The surface this antibody Fv covers belongs to a bacterial winged helix-turn-helix transcriptional regulator. It takes in a short loop, the start of the helix that follows, parts of neighboring helices and the C-terminal tail, mixing charged side chains with exposed hydrophobic ones.

Target sequence: MHNSTSITSRKSLTNISWLTTAFKALSDPTRLRILRLLAANKAEMCVCEFVDVHQVRQYTVSRALGLLEQAGLVLGQKEGRWVYYSLANQDDTVIASLYTLVTSISEADEVFLLDQERFQKRMALREDGRCIVGIQTRDLIER

Starting design: VH: EVQLVESGGGLIQPGGSLRLSCAASGLTVSHYEMHWVRQAPGKGLEWVSVLYIGGQTYYADSVKGRFTISRNNSKNTLYLQMNSLRAEDTAIYYCARFTVFGLDSWGQGTLVTVSS VL: DIQMTQSPSSVSASVGDRVTITCRASQGIYKYLAWYQQKPGKAPQLLIYAADSLESGVPPRFSGSGSGTDFTLTITSLQPEDFASYYCQQNLDDSSDTFGGGTKVEIK

The predicted pose of the binder on its target:
Amino acid sequence: MHNSTSITSRKSLTNISWLTTAFKALSDPTRLRILRLLAANKAEMCVCEFVDVHQVRQYTVSRALGLLEQAGLVLGQKEGRWVYYSLANQDDTVIASLYTLVTSISEADEVFLLDQERFQKRMALREDGRCIVGIQTRDLIER
Amino acid sequence: EVQLVESGGGLIQPGGSLRLSCAASGLTVSHYEMHWVRQAPGKGLEWVSVLYIGGQTYYADSVKGRFTISRNNSKNTLYLQMNSLRAEDTAIYYCARFTVFGLDSWGQGTLVTVSS
Amino acid sequence: DIQMTQSPSSVSASVGDRVTITCRASQGIYKYLAWYQQKPGKAPQLLIYAADSLESGVPPRFSGSGSGTDFTLTITSLQPEDFASYYCQQNLDDSSDTFGGGTKVEIK
Repeated sequence: MHNSTSITSRKSLTNISWLTTAFKALSDPTRLRILRLLAANKAEMCVCEFVDVHQVRQYTVSRALGLLEQAGLVLGQKEGRWVYYSLANQDDTVIASLYTLVTSISEADEVFLLDQERFQKRMALREDGRCIVGIQTRDLIER
Repeated sequence: EVQLVESGGGLIQPGGSLRLSCAASGLTVSHYEMHWVRQAPGKGLEWVSVLYIGGQTYYADSVKGRFTISRNNSKNTLYLQMNSLRAEDTAIYYCARFTVFGLDSWGQGTLVTVSS
Repeated sequence: DIQMTQSPSSVSASVGDRVTITCRASQGIYKYLAWYQQKPGKAPQLLIYAADSLESGVPPRFSGSGSGTDFTLTITSLQPEDFASYYCQQNLDDSSDTFGGGTKVEIK
């Protein structure tokens, strides 16, 4: 049996301290909804898009993304004037299991269905797959 | 058109309980942050409580532990259960919808008077 | 909770006057501040959001400015329908949304 370098070279795999941090980051409805949305859609999204989708205040979204990023669950990448957030580490088996967990709670709250519906509406505002407009809450939701 | 209609106000003695209702039309209550805001006679606005889409609630310190915000989605109605009422709870109570930036739809208010 | 200090508590003014109302937050709230107008016997109405953005249907004689802790509402050329009470409100995060004490603008 060979010792794959990709398996053993991931010594940054979770330890108890990191796992505790990850669970704390997910022990919040807004952070949970954000991570689920990214995982369920394999998406990368700007702050204004999360605001429109989740109907959560911009400061709360920005803080939530910061906490998820500190926990290593999402990654922000600047592209022009926009920062796109996506899943950070899909190769780590423990982290990937957390992503699977948040998407598997689909029996739960209608809020996840509402999030998905608004996600589809918000994504339709992109040009060439990229953000071009800021928060559109009233125009988007009332249409 | 969006309408929010509060009801259930009235006169009650200190220590009593009262439940306010806010019936909504033109919006779905469970799709928005919903708030209660009150205004004592001749005084300013005081934020009371919020109910978020995901079901989380927060309360002003002055009412925490005594008031409970809730909703009934099938009736499209927001509620404020007020227990252990005090004279300083005397106010007009408004329900309001928060969109991302502010409270952009308000009801007409219902008067609660707490006096011995 | 974030405390909002609004001044003045009242102002007497004439039609055509410029009126300035200030609001100070006890900590930085970036631009997460709203202004409301309340006419006697009526529910409040949203006037300005995000410190400086006018709500739909609000006349351009109203303007907001500021960020951080210090905010200003300005009415240029006061009209008869502007005699009302004005309130600021911080809406920074989801745990509380405190109002300022209010400013009554009344006819001189």

Numbering runs sequentially along each chain. Binder residues are marked VH or VL, and unmarked residues are the target's. All structures and binding outcomes here are predictions from modeled interfaces, and none is a measurement.

At the start, Arg57 in the short loop lies between VH and VL, forming salt bridges with VH Glu33 and VL Asp97. The VL loops gather around nearby Tyr59, while the VH loops extend to Leu114, Arg118 and the tail.

VH H31E/F98Q is predicted to make the binder hold the target far less tightly than the starting design does. In CDR-H1, VH His31 packs against Leu114 and hydrogen-bonds through its backbone to Arg118, while VH Phe98 in CDR-H3 lies against Arg57. The variant has no reliable modeled pose. Trading rings for flexible polar side chains may cost packing at either site, and we keep the starting design.

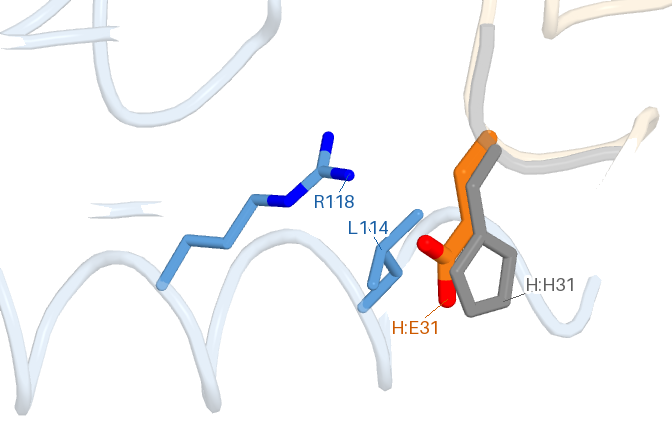
VH H31E near Leu114 and Arg118, laid onto the earlier pose, with the old side chain gray, the new one orange and target residues blue. Dashes in these pictures mark polar contacts in a single prediction; only those that persist from model to model count as bonds in the text.

The VH H35Y/I53M variant is expected to be a much worse binder than the best design so far. VH His35 only grazes Arg57, and VH Ile53 in CDR-H2 rests against Gln55. No dependable pose emerges. Tyrosine may crowd the space near Arg57, or methionine may fit less snugly than branched isoleucine, but the pairing leaves this open.

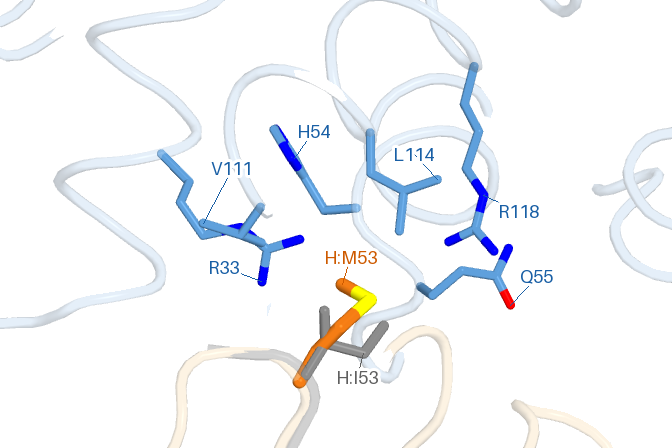
VH I53M laid onto the earlier pose, with target residues including His54, Gln55 and Leu114.

For VL Y30R, the predicted binding outlook is neutral. VL Tyr30 in CDR-L1 packs against Tyr59, whereas arginine hardly reaches it. This ring contact therefore seems dispensable, although the mutation offers no advantage and is not kept.

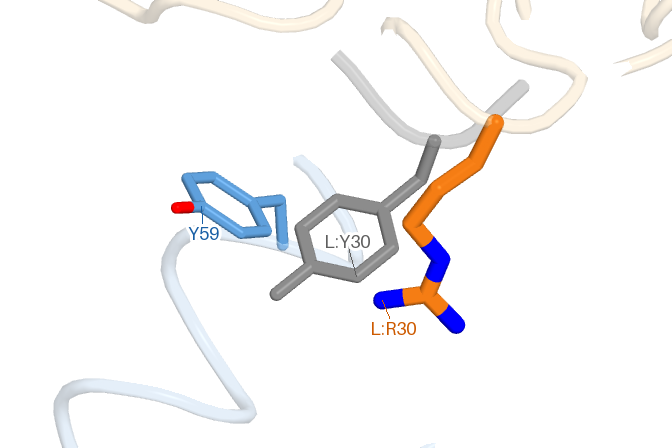
VL Y30R beside Tyr59.

VL L92Q is predicted to loosen binding greatly. VL Leu92 in CDR-L3 also packs against Tyr59, but with glutamine the complex cannot be modeled with confidence. Since the side chains are similar in size and nothing else changes, the likely problem is a polar amide where the target's ring favors a nonpolar neighbor.

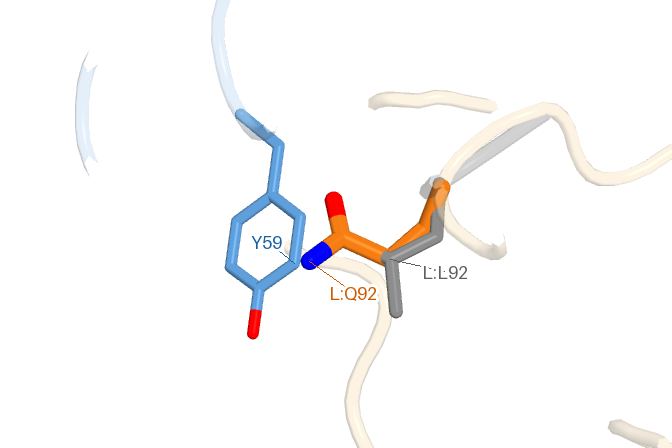
VL L92Q beside Tyr59, laid onto the earlier pose.

The VL Y32M variant is modeled as a far poorer binder than the best design so far. VL Tyr32 in CDR-L1 lies against Gln58 and Tyr59 and hydrogen-bonds to the Tyr59 backbone. Methionine has neither ring nor hydroxyl, and it yields no trustworthy pose. Hydrophobicity alone is apparently insufficient here.

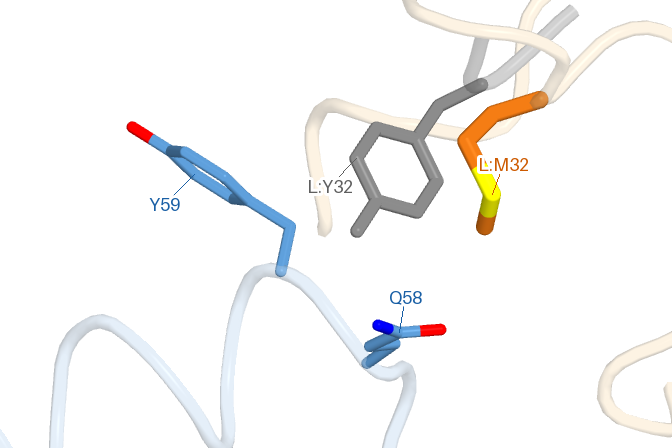
VL Y32M with Gln58 and Tyr59.

With VH F101Q/VL L92Y, the predicted outlook for binding is strongly negative. VH Phe101 in CDR-H3 covers Ile135, and VL Leu92 contacts Tyr59, but the variant's placement is too uncertain to assign contacts. Glutamine is a poor chemical match for isoleucine, and tyrosine may be too bulky in the leucine's place. Either could be responsible.

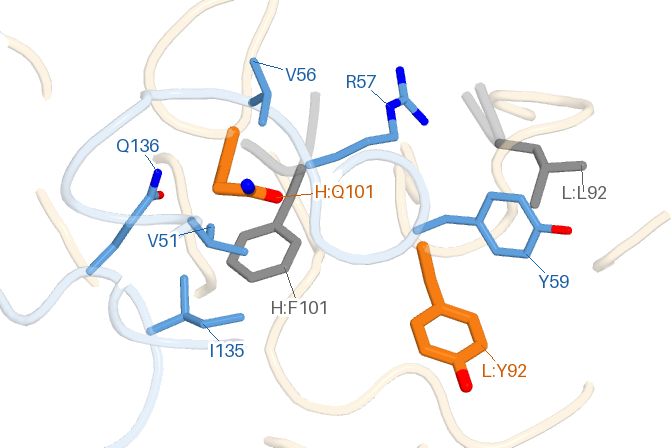
VH F101Q/VL L92Y with target residues including Arg57, Tyr59 and Ile135.

VL N91T is predicted to make the binder hold the target more tightly. Both asparagine and threonine at this CDR-L3 position hydrogen-bond to Arg57 through their backbone. Elsewhere, VH Val100 gains packing against Gln55, and VL Asp93 loses its packing against Tyr59. The branched side chain may help by settling the loop a little differently. This becomes the best design so far.

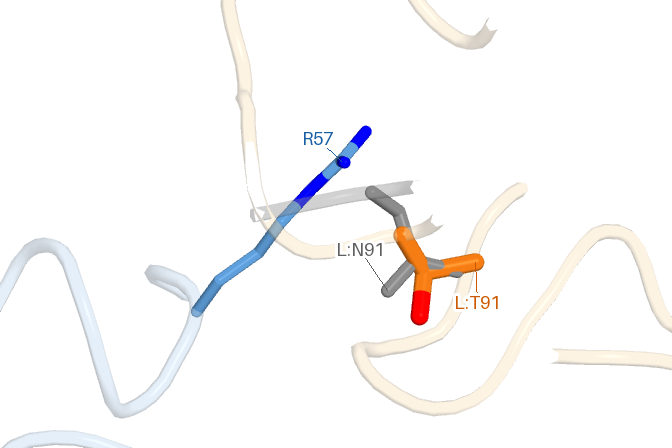
VL N91T beside Arg57.

The VH Y52L/VL Y30F variant is expected to be a better binder than the best design so far. Neither side chain at VH 52 in CDR-H2 contacts the target steadily, and VL Phe30 packs against Tyr59 as tyrosine does. The differences appear elsewhere: VH Tyr32 now packs against Glu142 and hydrogen-bonds to its side chain and backbone, while VH Asp104 loses a salt bridge to Arg138. A closer fit to the tail may explain the gain, though neither mutation can be credited alone. Both are carried forward.

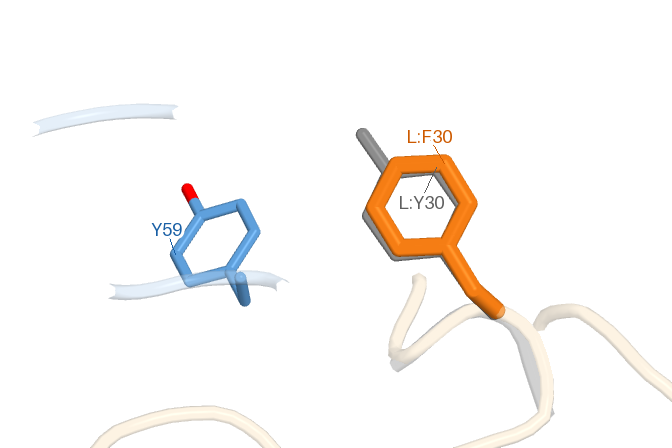
VL Y30F beside Tyr59.

For VH Y32K/VL L92W, the computed binding outlook is strongly unfavorable. Lysine in CDR-H1 keeps the hydrogen bond to the Glu142 backbone but loses tyrosine's side-chain bond and its packing against Ile141 and Glu142. Tryptophan still contacts Tyr59, though VL Phe30 no longer does, which suggests crowding. VH Ser30 and VH Arg97 lose hydrogen bonds to Glu110 and Glu142, respectively. A restored Arg138 salt bridge and a new bond to Thr60 apparently cannot compensate.

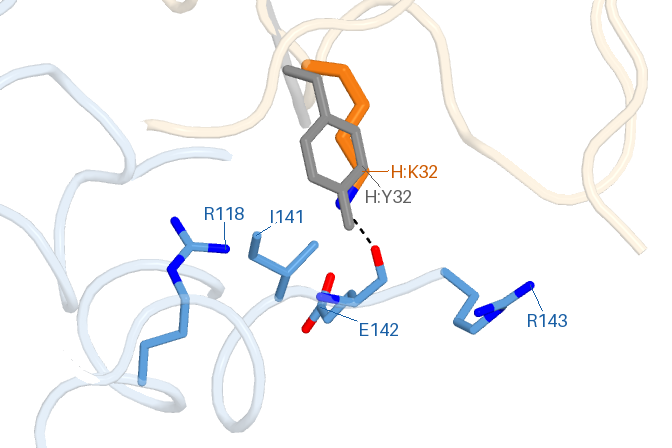
VH Y32K with Arg118, Ile141, Glu142 and Arg143.

VH F101W is predicted to leave binding about as tight as before. In the best design so far, VH Phe101 packs against Ile135 and Thr137, whereas tryptophan keeps only Ile135. VH Tyr32 and VH Arg97 also lose some contact with Glu142. The site seems to accept a larger ring without rewarding it, so phenylalanine stays.

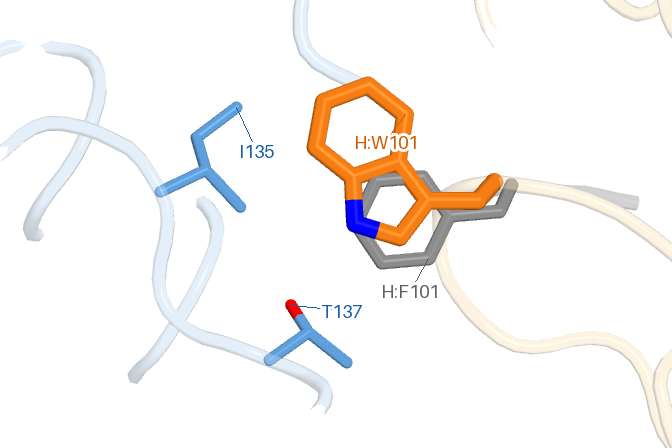
VH F101W with Ile135 and Thr137.

The VL D97L variant is computed to be a worse binder than the best design so far. VL Asp97 in CDR-L3 forms a salt bridge with Arg57, which uncharged leucine scarcely touches, and the backbone of VL Asp93 loses its hydrogen bond to the same arginine. VL Tyr32 shifts its packing from Gln58 to Arg57 and bonds to the Tyr59 backbone. That rearrangement seems a poor substitute for a matching charge.

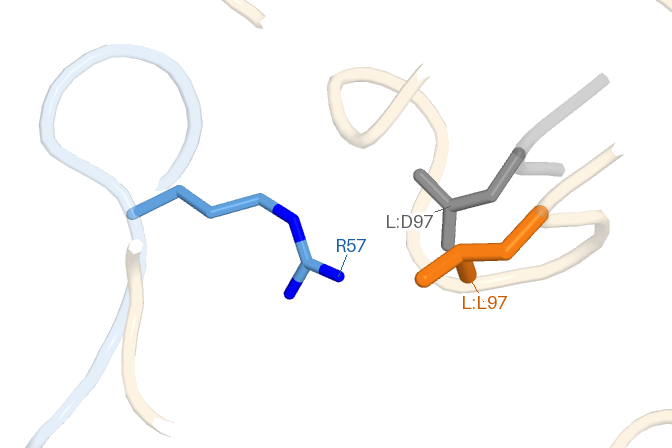
VL D97L beside Arg57.

With VH Y32H/VL T91V, the expected effect on binding is neutral. Histidine only brushes Ile141 and Glu142, giving up tyrosine's hydrogen bonds, and VH Arg97 also releases Glu142. Valine, shaped much like threonine, retains the backbone bond to Arg57. New contacts may balance the losses: VH Val100 packs against Arg57, VH Asp104 pairs with Arg138, and VL Asp93 bonds to Thr60. Neither mutation is kept.

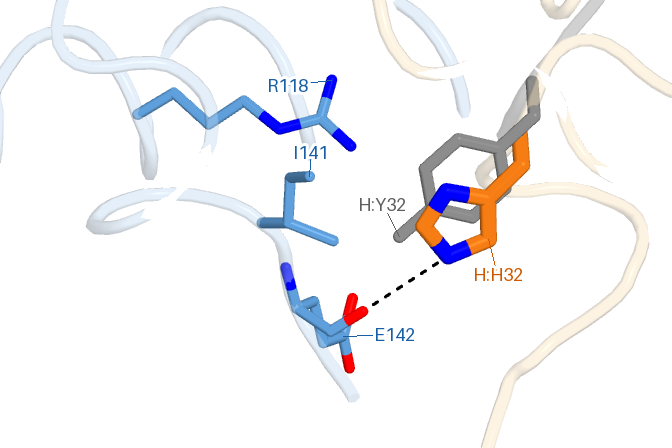
VH Y32H with Arg118, Ile141 and Glu142.

VL Y32R/E55Q is predicted to weaken binding sharply. Arginine hydrogen-bonds to Gln58 but loses the ring's packing against Gln58 and Tyr59. In CDR-L2, glutamine reduces the salt bridge with Arg138 to a hydrogen bond, and a new bond from VL Asp94 to Thr60 does not rescue the variant. Both mutations make the binder more positive near an arginine-bearing surface, so either may contribute, though the lost ring echoes VL Y32M.

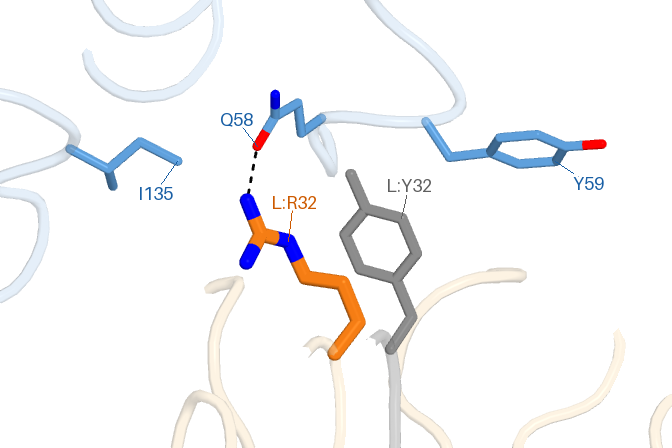
VL Y32R with Gln58, Tyr59 and Ile135.

The VH G54A/VL L92M variant is predicted to bind better than the best design so far. Alanine in CDR-H2 just reaches Pro29, where glycine makes no steady contact. Methionine preserves leucine's packing against Tyr59, while VH Ser30 loses its hydrogen bond to Glu110. These contacts do not readily explain the gain. Alanine may stiffen its loop, or flexible methionine may follow the ring more closely. Both mutations are carried forward.

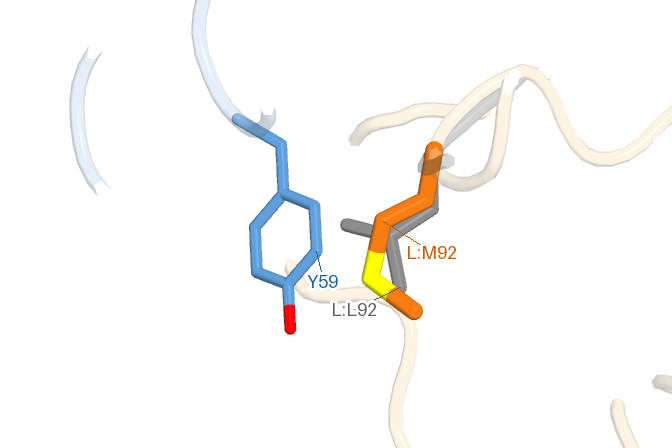
VL L92M beside Tyr59.

For VH G26N/E33L, the modeled binding outlook is very poor. Both positions lie in CDR-H1, where VH Gly26 barely meets Glu142 and VH Glu33 forms a salt bridge with Arg57. The variant has no credible pose. Losing that charge is a plausible cause, given VL D97L, but replacing glycine could also disturb the loop.

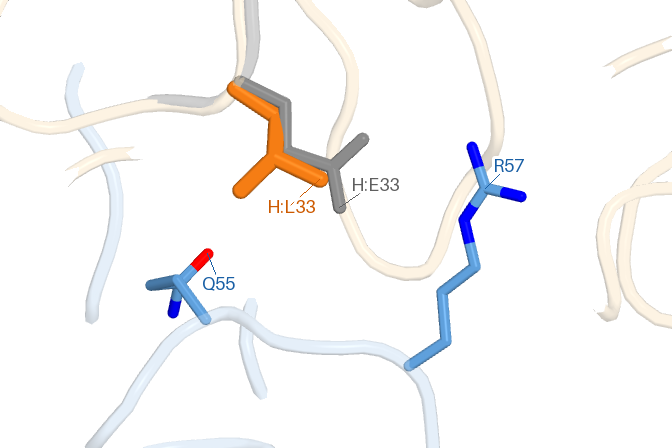
VH E33L with Gln55 and Arg57.

The best design overall carries VH Y52L/G54A and VL Y30F/N91T/L92M. It has a confidently modeled interface and is predicted to bind far better than the starting design.

Final design: VH: EVQLVESGGGLIQPGGSLRLSCAASGLTVSHYEMHWVRQAPGKGLEWVSVLLIAGQTYYADSVKGRFTISRNNSKNTLYLQMNSLRAEDTAIYYCARFTVFGLDSWGQGTLVTVSS VL: DIQMTQSPSSVSASVGDRVTITCRASQGIFKYLAWYQQKPGKAPQLLIYAADSLESGVPPRFSGSGSGTDFTLTITSLQPEDFASYYCQQTMDDSSDTFGGGTKVEIK

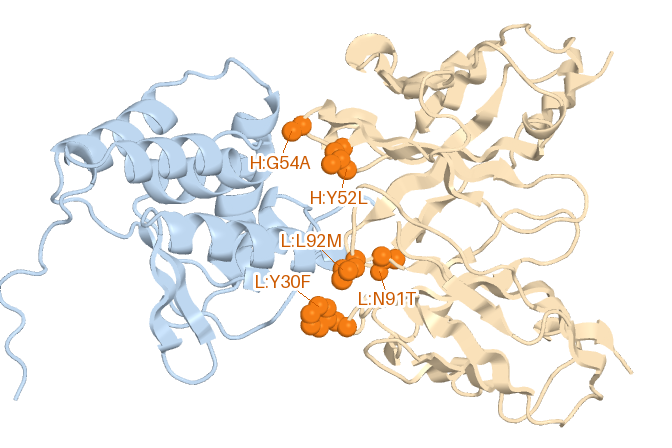
The final complex, with the target pale blue, the binder pale orange and side chains that differ from the start as orange spheres.

The predictions favor a binder that surrounds Arg57 with acids at VH 33 and VL 97, phenylalanine at VH 98, and backbone hydrogen bonds from VL 91 and VL 93. Threonine suits VL 91 better than asparagine does. Around Gln58 and Tyr59, they favor tyrosine at VL 32 and a medium-sized nonpolar side chain, leucine or methionine, at VL 92. VL 30 is more forgiving.

Toward the tail, the favored design places an aromatic ring at VH 101 against Ile135, glutamate at VL 55 against Arg138, and tyrosine at VH 32 against Ile141 and Glu142. It also retains VH His31 against Leu114 and VH Ile53 against Gln55. Support for these positions is less direct, since most were changed only in pairs.

The clearest things to avoid, according to the predictions, are removing an acid beside Arg57, giving up the ring at VL 32, and putting a polar amide at VL 92. Bulky aromatics at VL 92 are suspect too, though they appear only alongside other mutations. What this surface seems to favor is conservative adjustment that leaves its charge pairs around Arg57 and its packing around Tyr59 in place.